# Designing a minibinder for a Bradyrhizobium cupin

The surface this binder covers is a patch of strands and loops, mixing nonpolar and charged side chains, on a quercetin dioxygenase-like cupin family protein from Bradyrhizobium.

Target sequence: MLRITALIFFALTWSANAQTNRTELKRADLSGTNMEIVVSVVDVQPGNNLIRHTHHGEEAVYVLEGATLALPDGKEVPFPTGAATINIRDVPHGGFKVAGDKTLKMLTVHIVDKGKPMMEPAK

Starting binder: MFVVFEIKRKYLKRVKEIVKEMGLSFDVLPKDEEAFIIFSNISLEEVEEIERILEEKGLKPKDIYFI

Predicted structure:
């Protein structure tokens, strides 16, 4: 019985394993362009992944609550609170797991081409 | 961009000198067999320039991670 209960919880999170908890806060057309701007909060709980991906425009990230990241080879590096970065159009990034016991929380701003997926999986 | 270079531990001093001479800010996480050079704010052009210099000098990274 305990195995079945644990399997049910894992099945819910496992089927969304390539996903994060993304809460979209605002979305608007970027004036003077054919792009859109999207503001979100992203939570990546310990043991969950952010898959390696690209997007059709730039993404600004501000780390609201930092965490330790496990890189693909299992090595751990910090991604600290207050880190700020811009991920560039079509440059693959991500492909890490959140290690330790802290949820990674990020404010993200995507400025991307309208009518295309916000994210695409990358190798 | 937030970018992490994984290098062989024995390269650490030389890589630090090169990156410092380029005027870049970075953090170091040394381990037994490898070290991580962590750039919290680096451009794609700077990443490519570091790769070129390190390869030319025989200090090629084991891996580069774009966070």
């Amino acid at each position: 019985m305990l195995r079945i209960t644990a399997l049910i919880f894992f099945a819910l999170t496992w089927s969304a394993n390539a996903q994060t908890n993304r809460t979209e806060l605002k979305r608007a057309d970027l004036s003077g362009t054919n792009m859109e701007i999207v503001v979100s909060v992203v939570d990546v709980q310990p043991g969950n992944n952010l898959i390696r991906h690209t997007h059709h425009g730039e993404e600004a990230v501000y780390v609201l609550e930092g965490a330790t990241l496990a890189l693909p080879d299992g090595k751990e590096v910090p991604f600290p609170t207050g880190a700020a970065t811009i991920n560039i159009r079509d440059v693959p990034h991500g492909g890490f797991k959140v290690a330790g016991d802290k949820t990674l929380k990020m404010l993200t701003v995507h400025i991307v081409d309208k009518g295309k997926p916000m994210m695409e999986p990358a190798k | 961009m937030f970018v992490v270079f994984e290098i062989k531990r024995k390269y650490l001093k030389r890589v630090k000198e090169i990156v410092k001479e380029m005027g870049l800010s970075f953090d170091v996480l040394p381990k037994d067999e490898e070290a991580f050079i962590i750039f919290s704010n680096i451009s794609l052009e700077e990443v490519e320039e570091i790769e070129r210099i390190l390869e030319e000098k025989g200090l090629k990274p084991k891996d580069i991670y774009f966070i």

All structures and outcomes here are a model's predictions, plausible but untested by experiment. Each mutant is compared with the baseline, the best design so far. Residues named below belong to the binder if numbered up to 67, and otherwise to the target.

## Aspartate in place of Glu34

The binder's Glu34 lies against the target's Lys75 and forms a salt bridge with it. What does a shorter acid do?

Aspartate is expected to enhance affinity, and it joins the baseline. The bridge survives, while the binder's Lys31 now meets Lys75 and hydrogen-bonds to the backbone of Glu76. The shorter link may help this neighbor settle in.

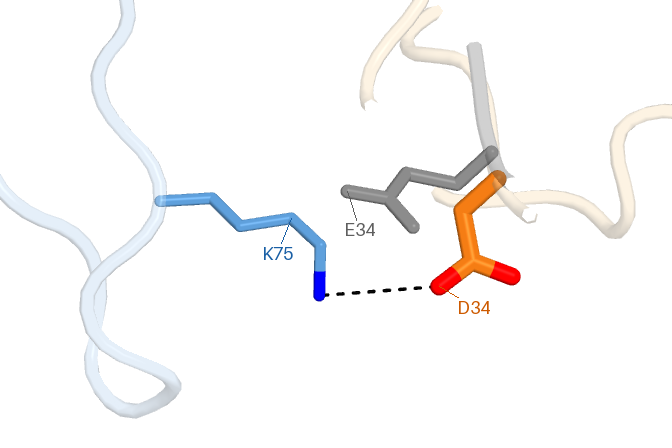
Aspartate (orange) in place of Glu34 (gray), with the target's Lys75 (blue). The close-ups each come from a single predicted structure, whose polar contacts are dashed; a bond that most other predictions lack is treated as absent in the text.

## Histidine in place of Lys31, alanine in place of Asp34

Lys31 bonds to the target's Glu76 backbone, and Asp34 pairs with Lys75. How do histidine and alanine compare?

This mutant ranks worse. His31 still touches Lys75, but the hydrogen bond and the salt bridge are gone. Either loss could be responsible.

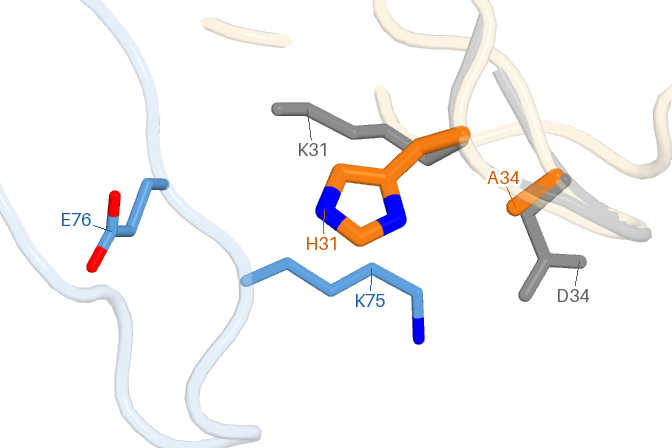
Histidine in place of Lys31 and alanine in place of Asp34, with target Lys75 and Glu76.

## Lysine in place of Glu55

Glu55, on the binder's second helix, has no lasting contact with the target. What follows from reversing its charge?

Predicted binding is about the same, and the baseline stands. Lysine also finds no partner, probably being too far away.

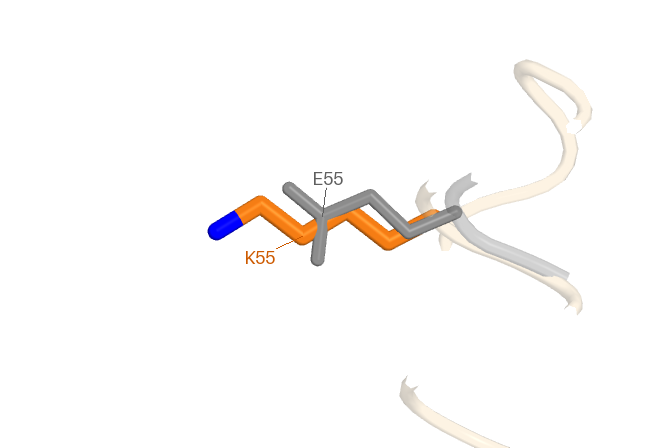
Lysine in place of Glu55, with no target residue near enough to draw.

## Glutamate in place of Lys31, tryptophan in place of Asp34

Both old residues contact the target's Lys75, and Lys31 also bonds to Glu76. What if position 31 becomes acidic and position 34 aromatic?

The result is a predicted loss. Glu31 bridges to Lys75, but Trp34 makes no stable contact, the Glu76 bond disappears, and the binder's Glu6 loses its own bridge to Lys75. The new pairing apparently cannot compensate.

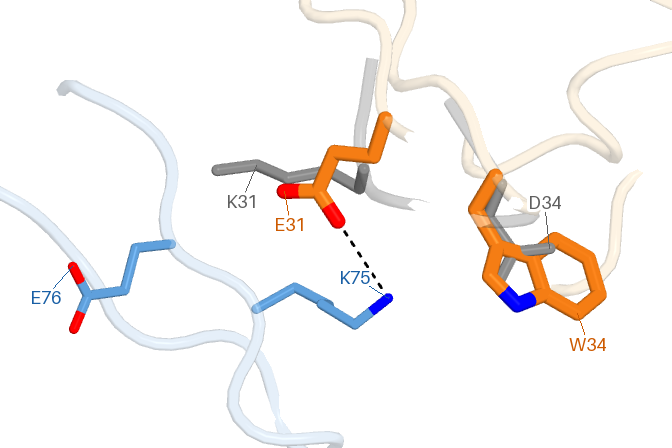
Glutamate in place of Lys31 and tryptophan in place of Asp34, with target Lys75 and Glu76.

## Leucine in place of Phe36, phenylalanine in place of Tyr65

Phe36, on the third strand, touches the target's Leu71, Lys75 and Val77. Tyr65, on the fourth, covers Leu71 and Pro72. What comes of trimming both?

The mutant is predicted to bind better, and both mutations are kept. Leu36 gives up Val77 but retains the others, while Phe65 keeps tyrosine's partners. Less bulk or shedding the hydroxyl may suit the nonpolar surface around Leu71, though their effects cannot be separated.

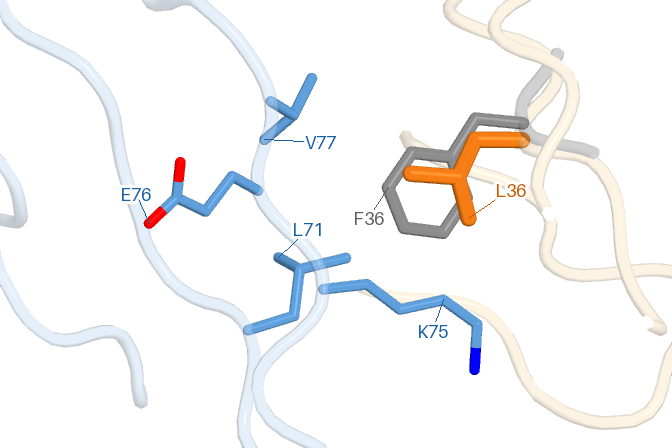
Leucine in place of Phe36, with target Leu71, Lys75, Glu76 and Val77.

## Glutamine in place of Ser40, aspartate in place of Phe65

Ser40, in a loop, grazes the target's Ala84, while Phe65 rests on Leu71 and Pro72. How do an amide and an acid fare?

Together they are expected to reduce affinity. Gln40 only skims the surface, and Asp65 loses Pro72. A charge against nonpolar Leu71 is a plausible cost, although glutamine may contribute.

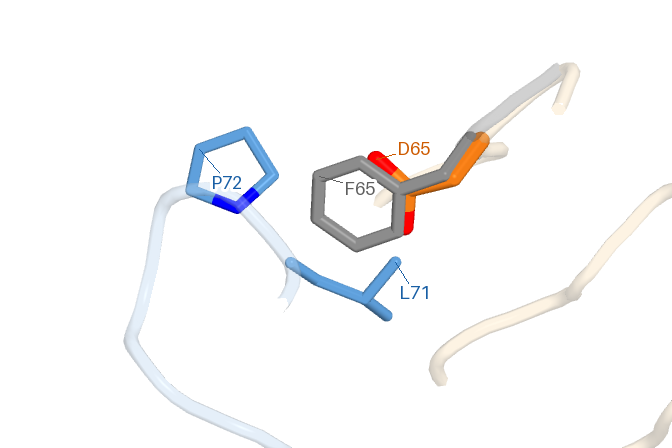
Aspartate in place of Phe65, with target Leu71 and Pro72.

## Glutamine in place of Phe2, arginine in place of Lys31

Phe2, on the first strand, meets the target's Phe79 and Pro80, and its backbone bonds to Thr85. Lys31 engages Lys75 and Glu76. What happens when both change?

The predicted loss is large, and the binder can no longer be placed reliably. Removing the ring is the likelier cause, since arginine preserves lysine's charge, but neither mutation is tested alone.

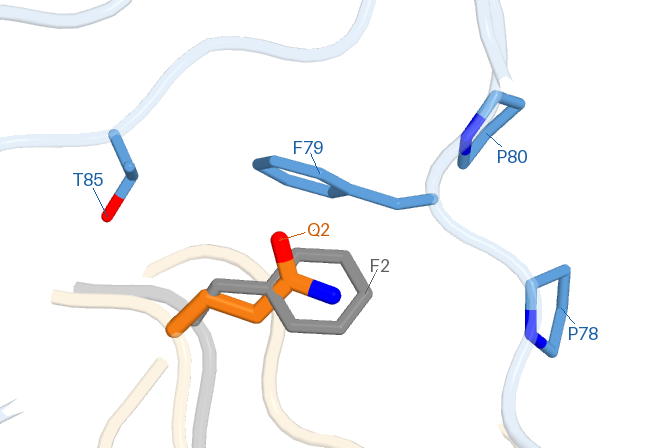
Glutamine in place of Phe2, with target Pro78, Phe79, Pro80 and Thr85.

## Serine in place of Phe65

Phe65 covers the target's Leu71 and Pro72. What does a small polar residue do here?

Serine is predicted to bind worse. It hardly reaches either partner, and as the only mutation it suggests that covering them matters.

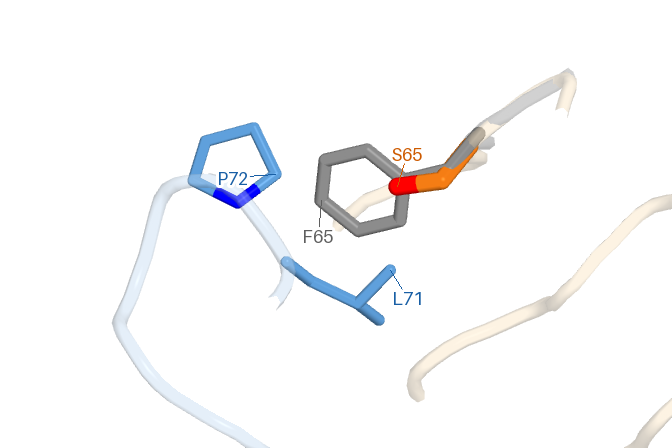
Serine in place of Phe65, with target Leu71 and Pro72.

## Glutamate in place of Ile67

The binder's last residue, Ile67, nestles against Leu69, Phe79 and Phe96 and bonds backbone to backbone with Gly94. How is an acid received?

This mutant ranks far worse, with no dependable bound arrangement. Burying a charge among nonpolar side chains is probably costly, because it must shed its surrounding water.

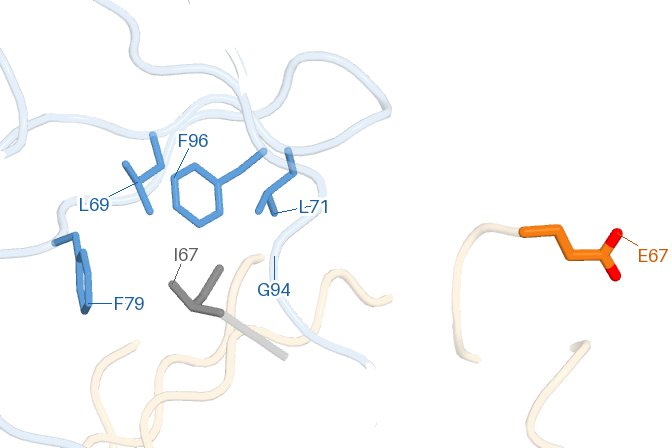
Glutamate in place of Ile67, overlaid on the baseline's pose, with target Leu69, Phe79, Gly94 and Phe96.

## Arginine in place of Leu36, phenylalanine in place of Ile67

Leu36 touches the target's Leu71 and Lys75, and Ile67 sits among Leu69, Phe79 and Phe96. What do larger side chains bring?

They are expected to reduce affinity sharply, and the binder's placement becomes uncertain. Arginine may repel Lys75, the ring may crowd its neighbors, or both.

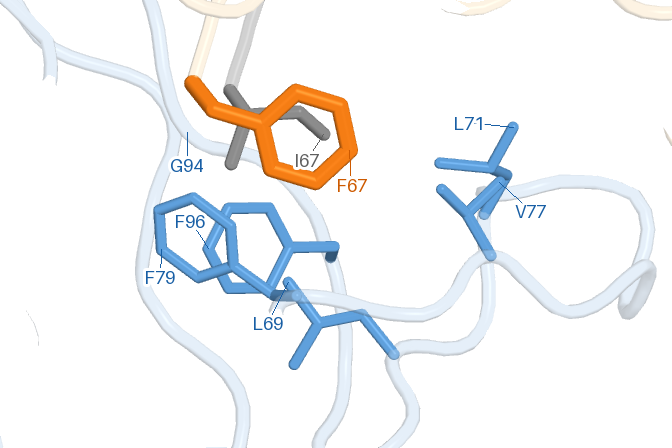
Phenylalanine in place of Ile67, with target Leu69, Leu71, Phe79 and Phe96.

## Glutamine in place of Ile67

What if Ile67, against the target's Leu69, Phe79 and Phe96, becomes polar but uncharged?

The mutant is predicted to bind far worse, even though glutamine reaches the same partners. Touching is apparently not enough: an amide needs hydrogen bonds that these side chains cannot supply.

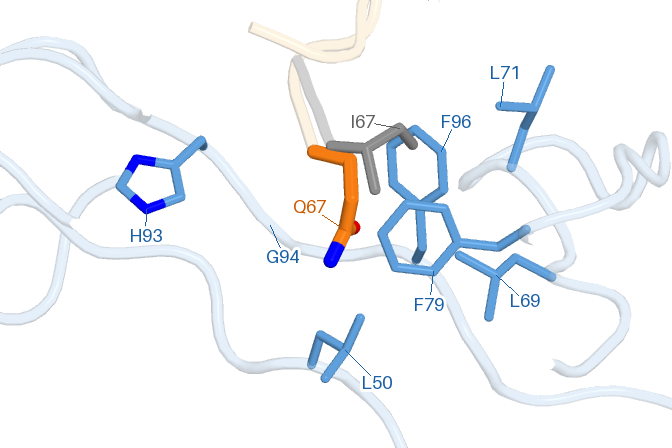
Glutamine in place of Ile67, with target Leu69, Phe79, Gly94 and Phe96.

## Isoleucine in place of Leu44, tryptophan in place of Phe65

Leu44, on the second helix, brushes the target's Val91, and Phe65 lies over Leu71 and Pro72. What difference do an isomer and a bigger ring make?

The ranking hardly moves, so neither is kept. Ile44 has no persistent contact, while Trp65 covers the same residues, suggesting that phenylalanine is already large enough.

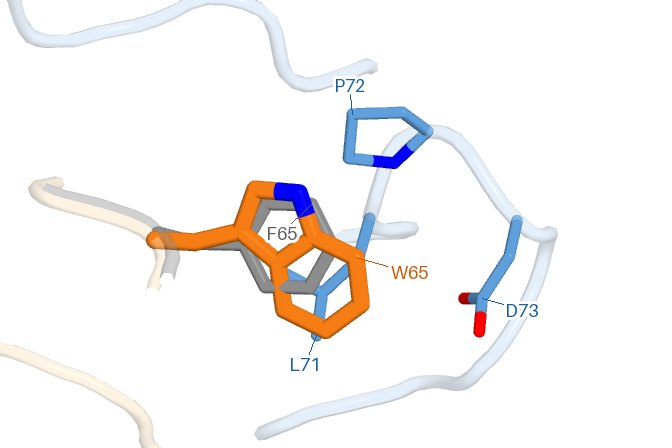
Tryptophan in place of Phe65, with target Leu71, Pro72 and Asp73.

## Aspartate in place of Glu6, proline in place of Phe66

Glu6 bridges to the target's Lys75 near the like-charged Asp73. Phe66 touches Val91 and His93 and shares a backbone hydrogen bond with Gly94. Where do a shorter acid and a proline lead?

They bring a predicted gain, and both enter the baseline. Asp6 keeps the same neighbors, and Pro66 retains His93 and Gly94 but loses Val91. These contacts do not explain the gain; proline might stiffen the strand's end, but either mutation could be responsible.

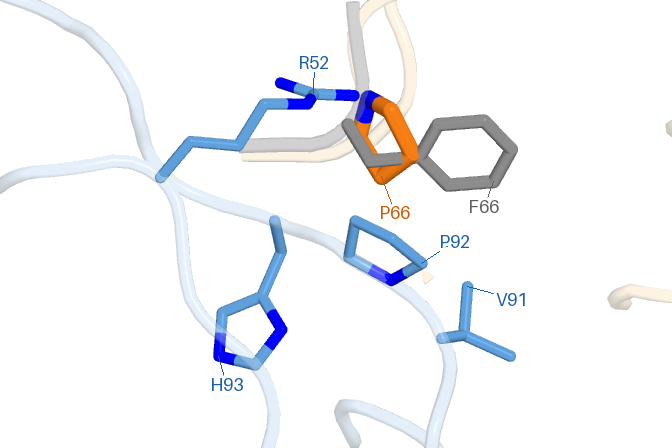
Proline in place of Phe66, with target Val91, Pro92 and His93.

## Glutamine in place of Pro66, leucine in place of Ile67

Pro66 touches the target's His93, Ile67 meets Leu69, Phe79 and Phe96, and both bond to Gly94. How does a glutamine-leucine ending compare?

It ranks far worse. Gln66 preserves proline's contacts, but Leu67 loses Phe96 and its Gly94 bond. Isoleucine's shape may matter, as may proline's rigidity.

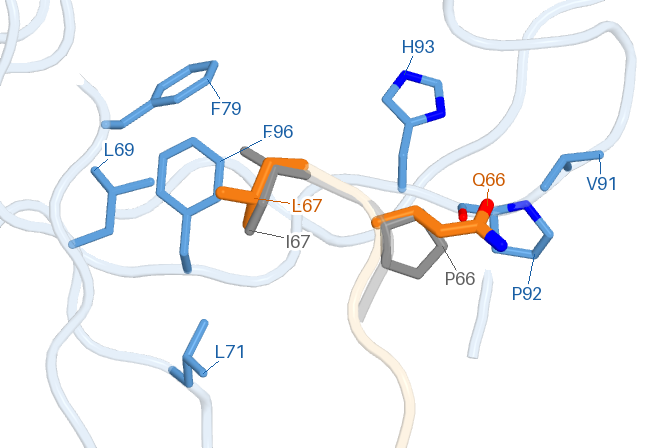
Glutamine in place of Pro66 and leucine in place of Ile67, with target Leu69, Phe79, His93 and Phe96.

## Leucine in place of Asp6, phenylalanine in place of Leu29

Asp6 pairs with the target's Lys75, and Leu29, on the second strand, rests on Val77. What does added nonpolar bulk do?

It brings a large predicted loss. Leu6 touches Lys75 without a salt bridge, Phe29 shifts to Pro78, and Lys31 loses its Glu76 bond. Lost charge pairing and displaced packing may both contribute.

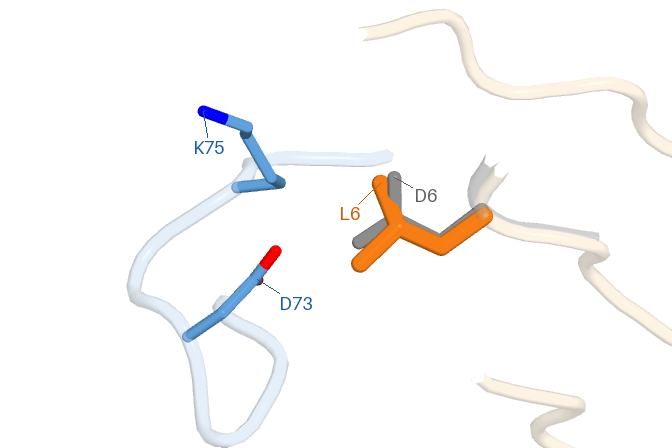
Leucine in place of Asp6, with target Asp73 and Lys75.

## Glycine in place of Met1, lysine in place of Leu29

Met1 lies against the target's Ile88, and Leu29 against Val77. What if one side chain vanishes and the other becomes charged?

This mutant is predicted to bind much worse. Gly1 merely grazes Thr85 and Ile86, and Lys29 takes over the Glu76 backbone bond from Lys31. Nonpolar contact thus seems to be surrendered for little return.

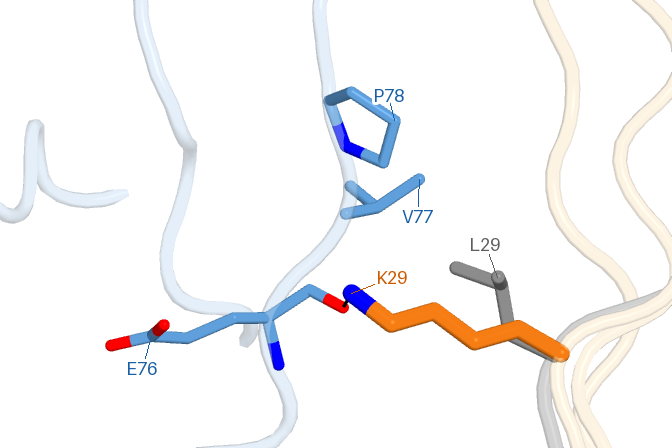
Lysine in place of Leu29, with target Glu76, Val77 and Pro78.

## Tryptophan in place of Leu44

In the current baseline, Leu44 sits against the target's Val91. How does a large ring fare there?

Tryptophan is expected to reduce affinity and is not kept. It still meets Val91, so the contacts leave the loss unexplained.

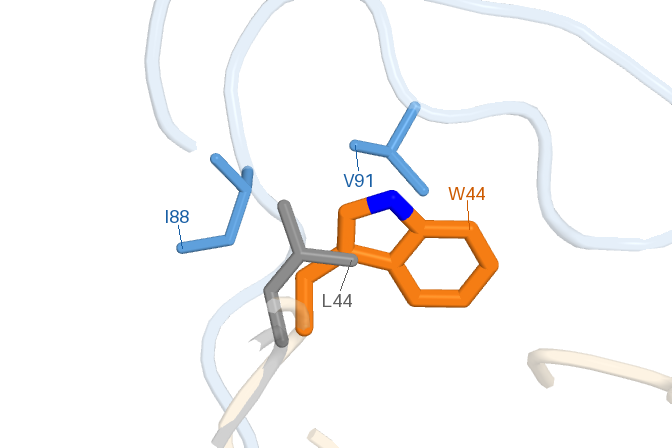
Tryptophan in place of Leu44, with target Ile88 and Val91.

## What this target wants

The best design carries aspartate in place of both Glu6 and Glu34, leucine in place of Phe36, phenylalanine in place of Tyr65 and proline in place of Phe66. It ranks far better than the start, with a confidently predicted interface.

Final binder: MFVVFDIKRKYLKRVKEIVKEMGLSFDVLPKDEDALIIFSNISLEEVEEIERILEEKGLKPKDIFPI

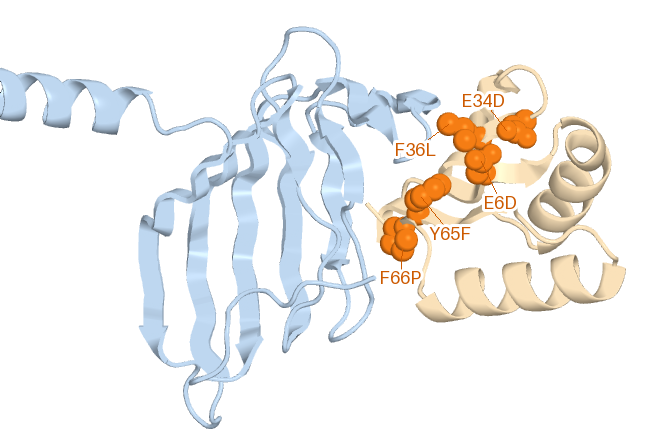
The final complex, with the target pale blue, the binder pale orange and the changed side chains as orange spheres.

The predictions favor nonpolar contacts at both ends of the binder. The clearest preference is isoleucine at 67, against the target's Leu69, Phe79 and Phe96, with the backbones of Pro66 and Ile67 bonded to Gly94. They also favor an aromatic ring at 65 over Leu71 and Pro72. Paired mutations suggest, less directly, keeping Phe2 on Phe79 and Pro80, Met1 on Ile88, Leu29 on Val77 and Leu36 on Leu71.

Around the target's Lys75, they favor short acids at 6 and 34, with Lys31 reaching the Glu76 backbone. They argue against removing those acids, putting polar or charged residues at 67 or small polar ones at 65, and placing tryptophan at 44. Even leucine and phenylalanine at 67, each tried alongside another mutation, come with large predicted losses.